A lone cysteine lies on one of the helices of this binding site, among largely nonpolar neighbours and near a strand that a binder can pair with. The target is F420-0:gamma-glutamyl ligase from Oscillospiraceae, and the binder is a 67-residue miniprotein.

Target sequence: MGEVAPGDDLAEHIWKAMEASGVTPEQGDLLVVAHKVVSKAEGRVVNMAEVQAGPEAVRLAEETSHTPQLTQLILDESREVYPYHDRGILMSRHRLGWTCANAAIDHSNAPQGQAILLPLDPDESARRLRAALEERTGVSMPVLISDTHGRPLREGIIGIAVGCCGLEAVKNYVGRTDRFGQRLNVSREAVADELCSAASLCMGQADESVPAVLIRGYAYTPAETGTAPLKRKPERELFHPACDKREGGEQL

Starting binder: GEEEIMEFIQDVAEELEAEGYEVMIIIIYFFNLNDDPENPKRERLVLYIDKKTGELLRAIYIEQPQN

The binder's first strand and the loop after it form backbone hydrogen bonds with target A212, L214 and R216, while binder I28, F30 and L45 gather around that cysteine, C202. All structures and outcomes here are computed, and none has been confirmed by experiment.

Binder F31, just past the first strand, rests against target A17, M18, S21, V23, A212 and L214. What verdict would you give F31L?

Prediction: Highly favourable; modelled binding rises sharply. Leucine keeps the backbone bond to target A212 and contacts A17, M18 and V213, while binder F30 gains a backbone bond to target S21. The smaller side chain has fewer partners but may fit better between helix and strand. This variant becomes the working design.

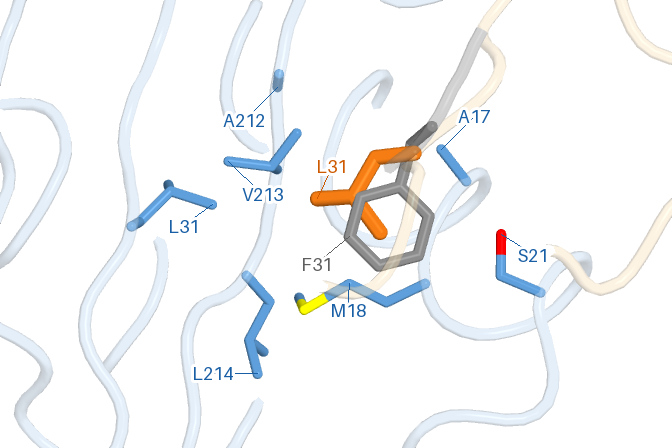
F31L, with the old side chain gray, the new one orange, and target residues including A17, M18 and A212 blue. Here and below, any dashes link polar atoms that lie close in one sampled model; some don't hold up in repeat predictions, and the text doesn't count them.

Next along the loop, binder N32 only grazes target A17, S21, S209 and V210. Which label fits N32S: beneficial, detrimental or neutral?

Prediction: Neutral. Serine makes a backbone hydrogen bond with target M1, but a bond to a potentially mobile chain end may be worth little. N32 stays.

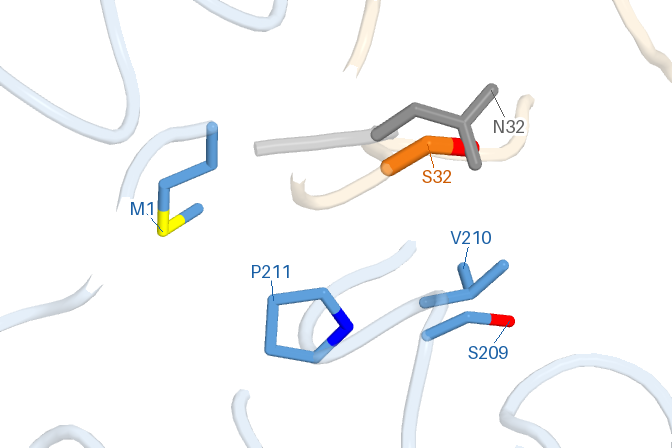
N32S beside target M1, S209, V210 and P211.

Q66, in the binder's tail, has no lasting contact with the target. Would Q66L loosen the binder's grip?

Prediction: No, its grip is expected to tighten. Leucine settles against target S21, and binder I28 picks up target A198. A nonpolar side chain may help cover the rim of the interface. Q66L is carried forward.

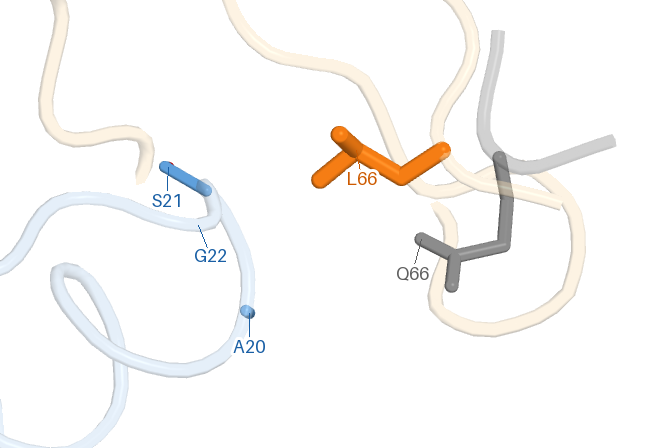
Q66L near target A20, S21 and G22.

On the first strand, binder I27 pairs with the backbone of target R216, and binder Y29 lies against target V23, L214 and R216. Does I27H+Y29I compromise binding relative to the working design?

Prediction: Yes, computed binding suffers. Both backbone pairings survive, but isoleucine at 29 does not reach target R216. Losing the ring against that arginine is a plausible cost, though the histidine could share the blame. Neither substitution is kept.

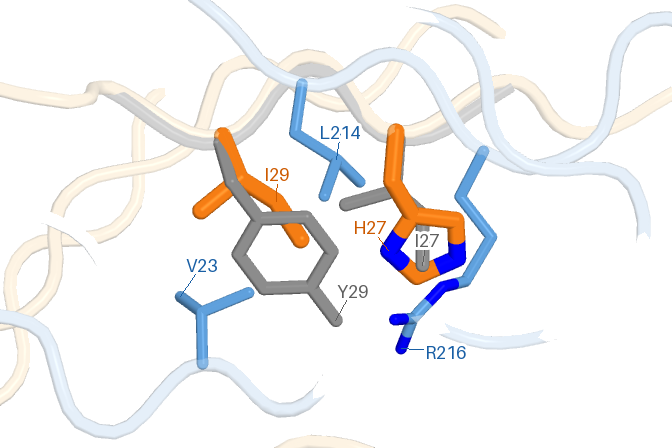
I27H+Y29I with target V23, L214 and R216.

Binder loop residue N34 just brushes target M1 and G2. Does N34K gain or lose affinity?

Prediction: Neither; predicted affinity is conserved. Lysine skims target M1 and S209 and forms no salt bridge, so its charge seems to go unused. The working design is unchanged.

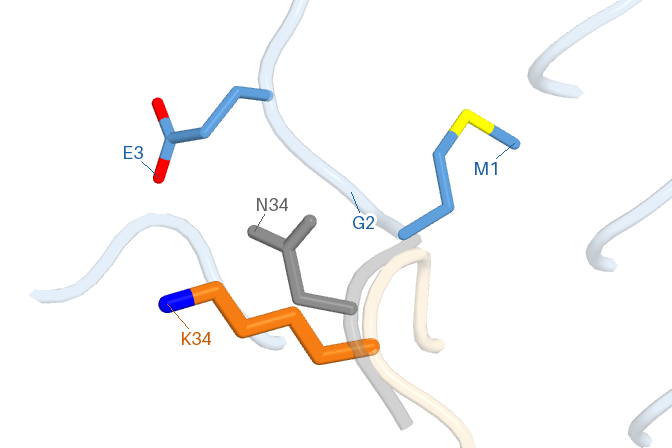
N34K near target M1, G2 and E3.

Take the same lightly engaged asparagine and put a small branched side chain in its place. Would N34V bind more weakly or more strongly?

Prediction: Probably neither; the two are modelled as roughly equal. Valine makes only glancing contact with target M1, apparently burying too little surface to matter. N34 remains.

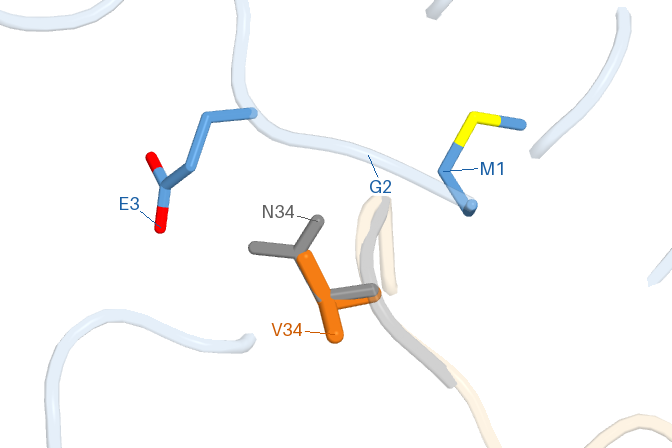
N34V near target M1, G2 and E3.

Binder I26, on the first strand, leans on target Y218. What is your verdict on I26N?

Prediction: Strongly unfavourable; computed binding falls steeply. Asparagine loses the tyrosine and scarcely reaches target G217. The two side chains are similar in size, which suggests that nonpolar packing against the ring is what counts. I26 is retained.

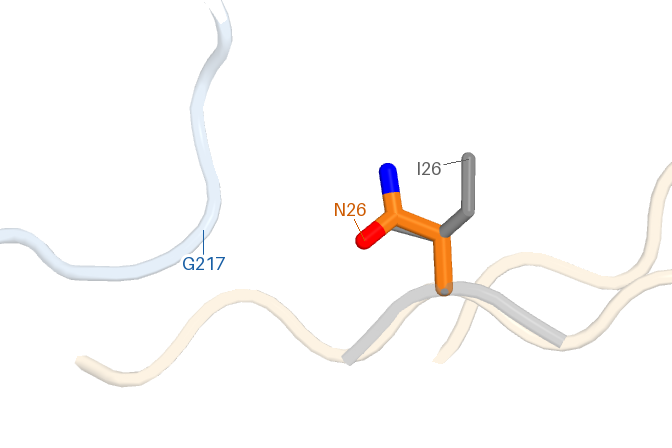
I26N near target G217, with the old binder laid onto the new pose.

Binder F30, on the first strand, covers target C202 and V210, while binder L33 in the loop meets target M1, H13, A17 and P211. Is F30M+L33F beneficial, detrimental or neutral?

Prediction: Beneficial. Methionine still covers target C202 and V210, and the new phenylalanine nestles among target V4, L10, H13, I14, A17 and P211. Fuller occupation of this mostly hydrophobic pocket may explain the gain, but the variant cannot separate the two substitutions. Both join the working design.

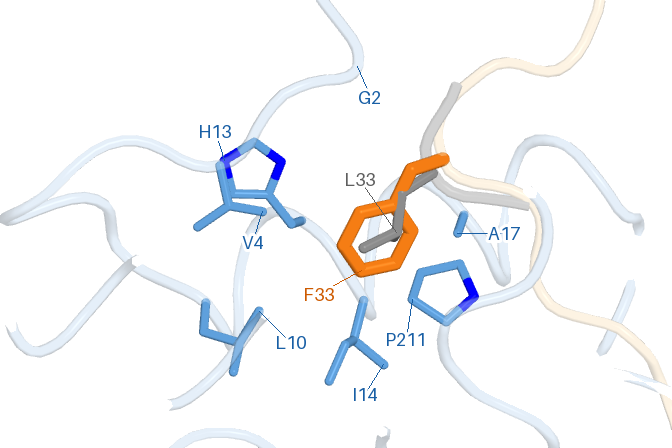
L33F among target V4, L10, H13, I14, A17 and P211.

Beside that phenylalanine, binder N34 still sits at the fringe of target M1 and G2. Would the N34L variant lose grip?

Prediction: Yes, its modelled grip loosens. Leucine contacts target G2 and P211 and adds a backbone bond to G2, yet binder F33 loses target V4 and binder L31 loses target V23. Unlike lysine and valine, tried before F33 was present, leucine engages the target, perhaps pulling its neighbours out of place. It is set aside.

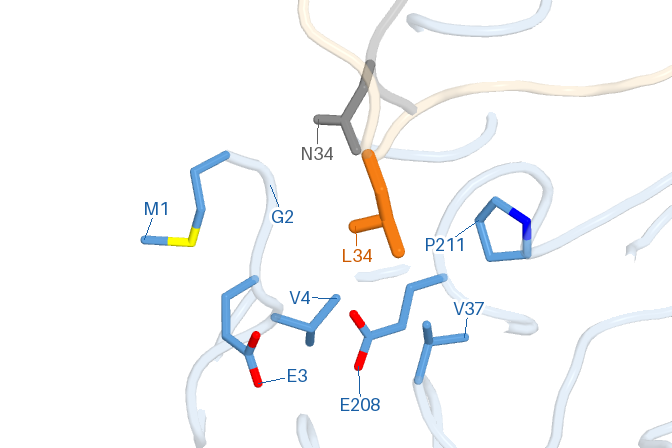
N34L with target residues including G2, V4 and P211.

Binder D35, in the same loop, makes faint contact with target A20 and S21. Does D35P compromise binding?

Prediction: No, predicted binding improves. Proline sits against target A20, and binder F33 gains a backbone hydrogen bond with target S209. Proline restricts the backbone, so it may hold the loop in a useful shape while offering the alanine a nonpolar partner. D35P is adopted.

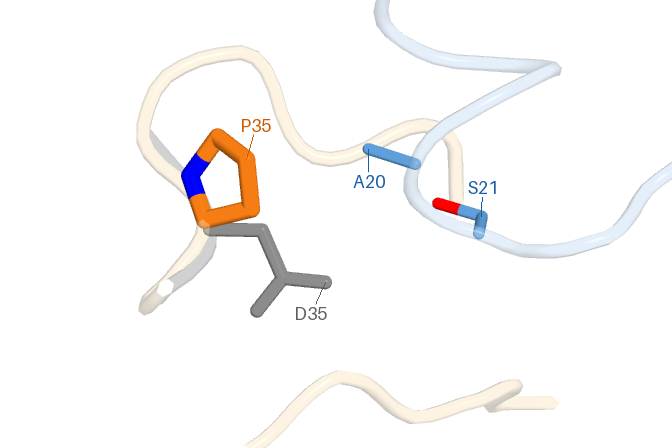
D35P beside target A20 and S21.

Early in the first strand, binder M24 hardly meets target G217. Does M24Q gain or lose affinity?

Prediction: Neither; computed affinity holds steady. Glutamine hydrogen-bonds to the backbone of target G217, but that may merely replace a bond to water. M24 stays.

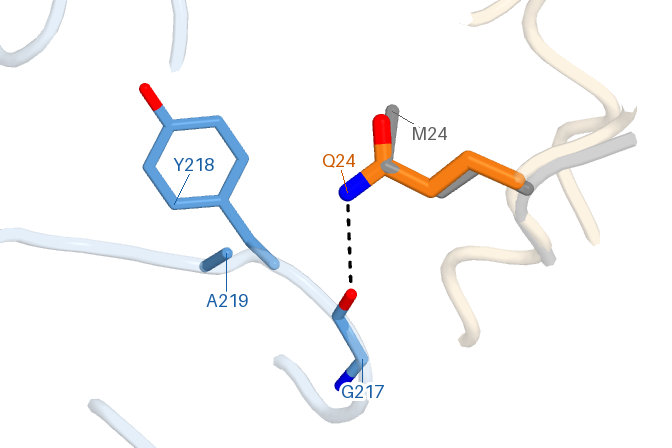
M24Q near target G217, Y218 and A219.

Binder I27 holds target R216 through its backbone alone. Would I27Y bind more weakly than the working design, or more strongly?

Prediction: Probably neither; expect about equal binding. Tyrosine preserves the strand pairing and adds packing against target R216, perhaps too exposed to pay off. The substitution is not taken up.

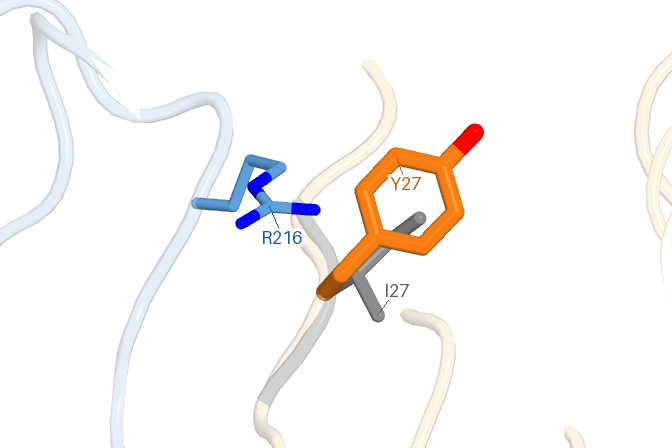
I27Y alongside target R216.

Binder F33 fills the pocket lined by target V4, L10, H13, I14, A17 and P211, with backbone bonds to target G2 and S209. How would you judge F33Y?

Prediction: Unfavourable; modelled binding goes down. Tyrosine gives up target L10, I14 and A17, along with the bond to G2. Its hydroxyl is probably unwelcome in the oily depth of the pocket, displacing the ring. F33 is kept.

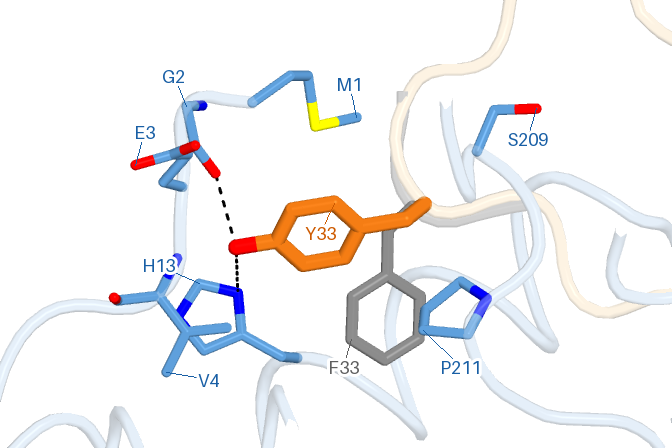
F33Y with target residues including V4, H13, S209 and P211.

Binder I28, on the first strand, fits among target A198, C202, V213 and I215. Binder R42, on the second, touches target G22 and hydrogen-bonds to its backbone. Would you call I28Y+R42S beneficial, detrimental or neutral?

Prediction: Detrimental. Tyrosine keeps the same partners, serine bonds to target S21 instead of G22, and binder L31 loses target V213. Crowding by the ring, loss of the arginine's reach, or both could be responsible. The pair is dropped.

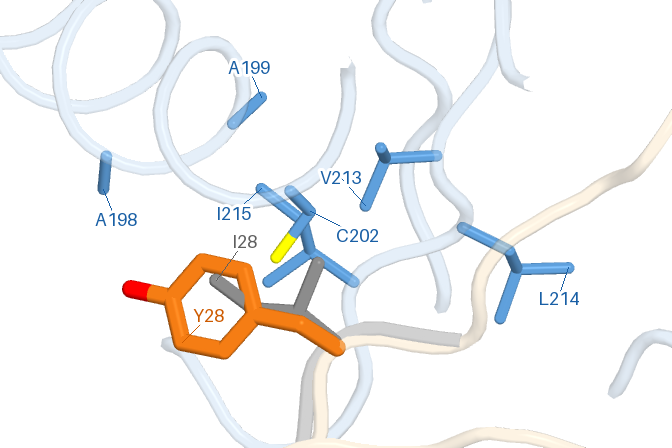
I28Y among target A198, C202, V213 and I215.

Return to binder M24 and its marginal contact with target G217. Would M24L cost the binder any grip?

Prediction: No, the predicted grip stays the same. Leucine is just as loosely engaged with target G217. Together with the glutamine result, this suggests a tolerant position at the edge of the site. Methionine remains.

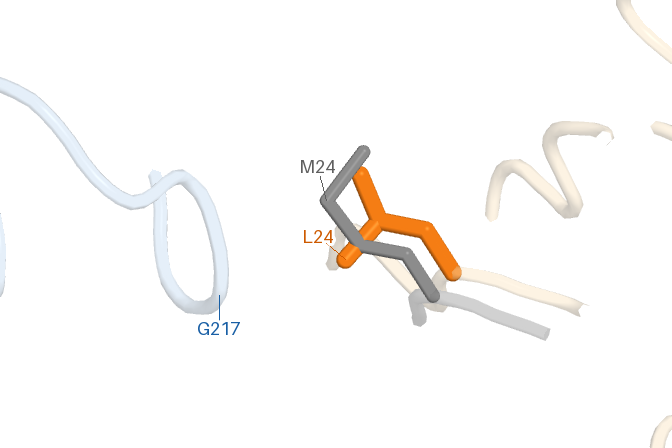
M24L near target G217.

Binder A13, in the first helix, makes no stable target contact, whereas binder F33 reaches into the pocket as far as target L10 and I14. Does A13L+F33I compromise binding?

Prediction: Yes, binding is expected to weaken. Leucine at 13 stays clear of the target. Isoleucine keeps the backbone bond to target S209 but rests only on M1 and P211. The vacated pocket is the likelier cause, although an effect of A13L on the fold cannot be excluded. Neither is carried forward.

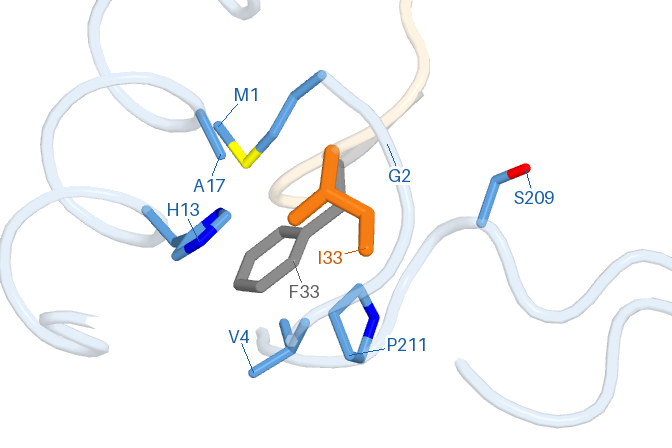
F33I with target residues including M1, H13, S209 and P211.

From the second strand, binder L45 presses on target C202. Does L45F gain or lose affinity?

Prediction: Neither; modelled affinity is about level. Phenylalanine meets the same cysteine, and binder N32 picks up target V210. The larger ring finds no further partner, so leucine appears sufficient and is retained.

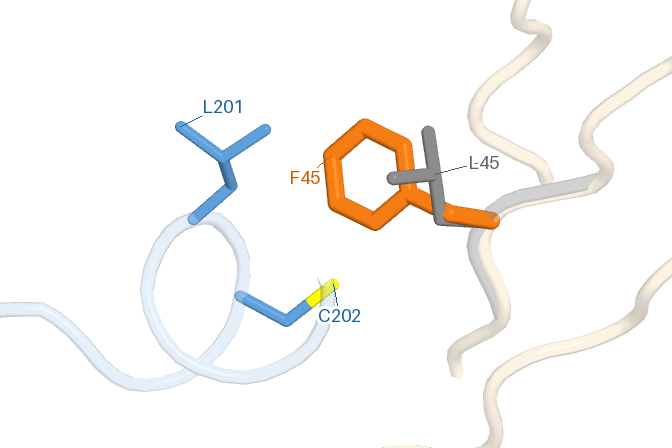
L45F beside target L201 and C202.

The best design overall carries F30M+F31L+L33F+D35P+Q66L. Its interface is confidently modelled, and it is predicted to bind far better than the starting binder.

Final binder: GEEEIMEFIQDVAEELEAEGYEVMIIIIYMLNFNPDPENPKRERLVLYIDKKTGELLRAIYIEQPLN

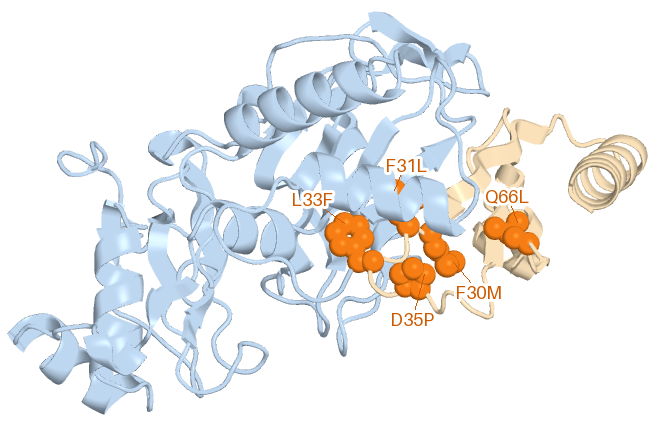
The final complex, with the target pale blue, the binder pale orange and the side chains that differ from the start as orange spheres.

What, then, does this target want? The predictions favour a binder strand whose backbone pairs with target R216, L214 and A212 through positions 27, 29 and 31, dressed with well-fitted nonpolar side chains. The clearest preferences are isoleucine at binder position 26 against target Y218, and leucine at 31 between target M18 and V213. Around target C202 the favoured design places I28, M30 and L45, and it keeps Y29 against target R216 and R42 at target G22, though the evidence for 28, 29, 30 and 42 comes only from paired substitutions.

In the binder's loops, the predictions favour phenylalanine at 33 for the pocket around target L10 and I14, proline at 35 against target A20, and leucine at 66 over target S21. Binder positions 24 and 32 tolerate the substitutions tried. The choices they discourage are a polar side chain such as asparagine at 26, a hydroxyl on the ring at 33, and leucine at 34, whose extra contacts seem to come at its neighbours' expense.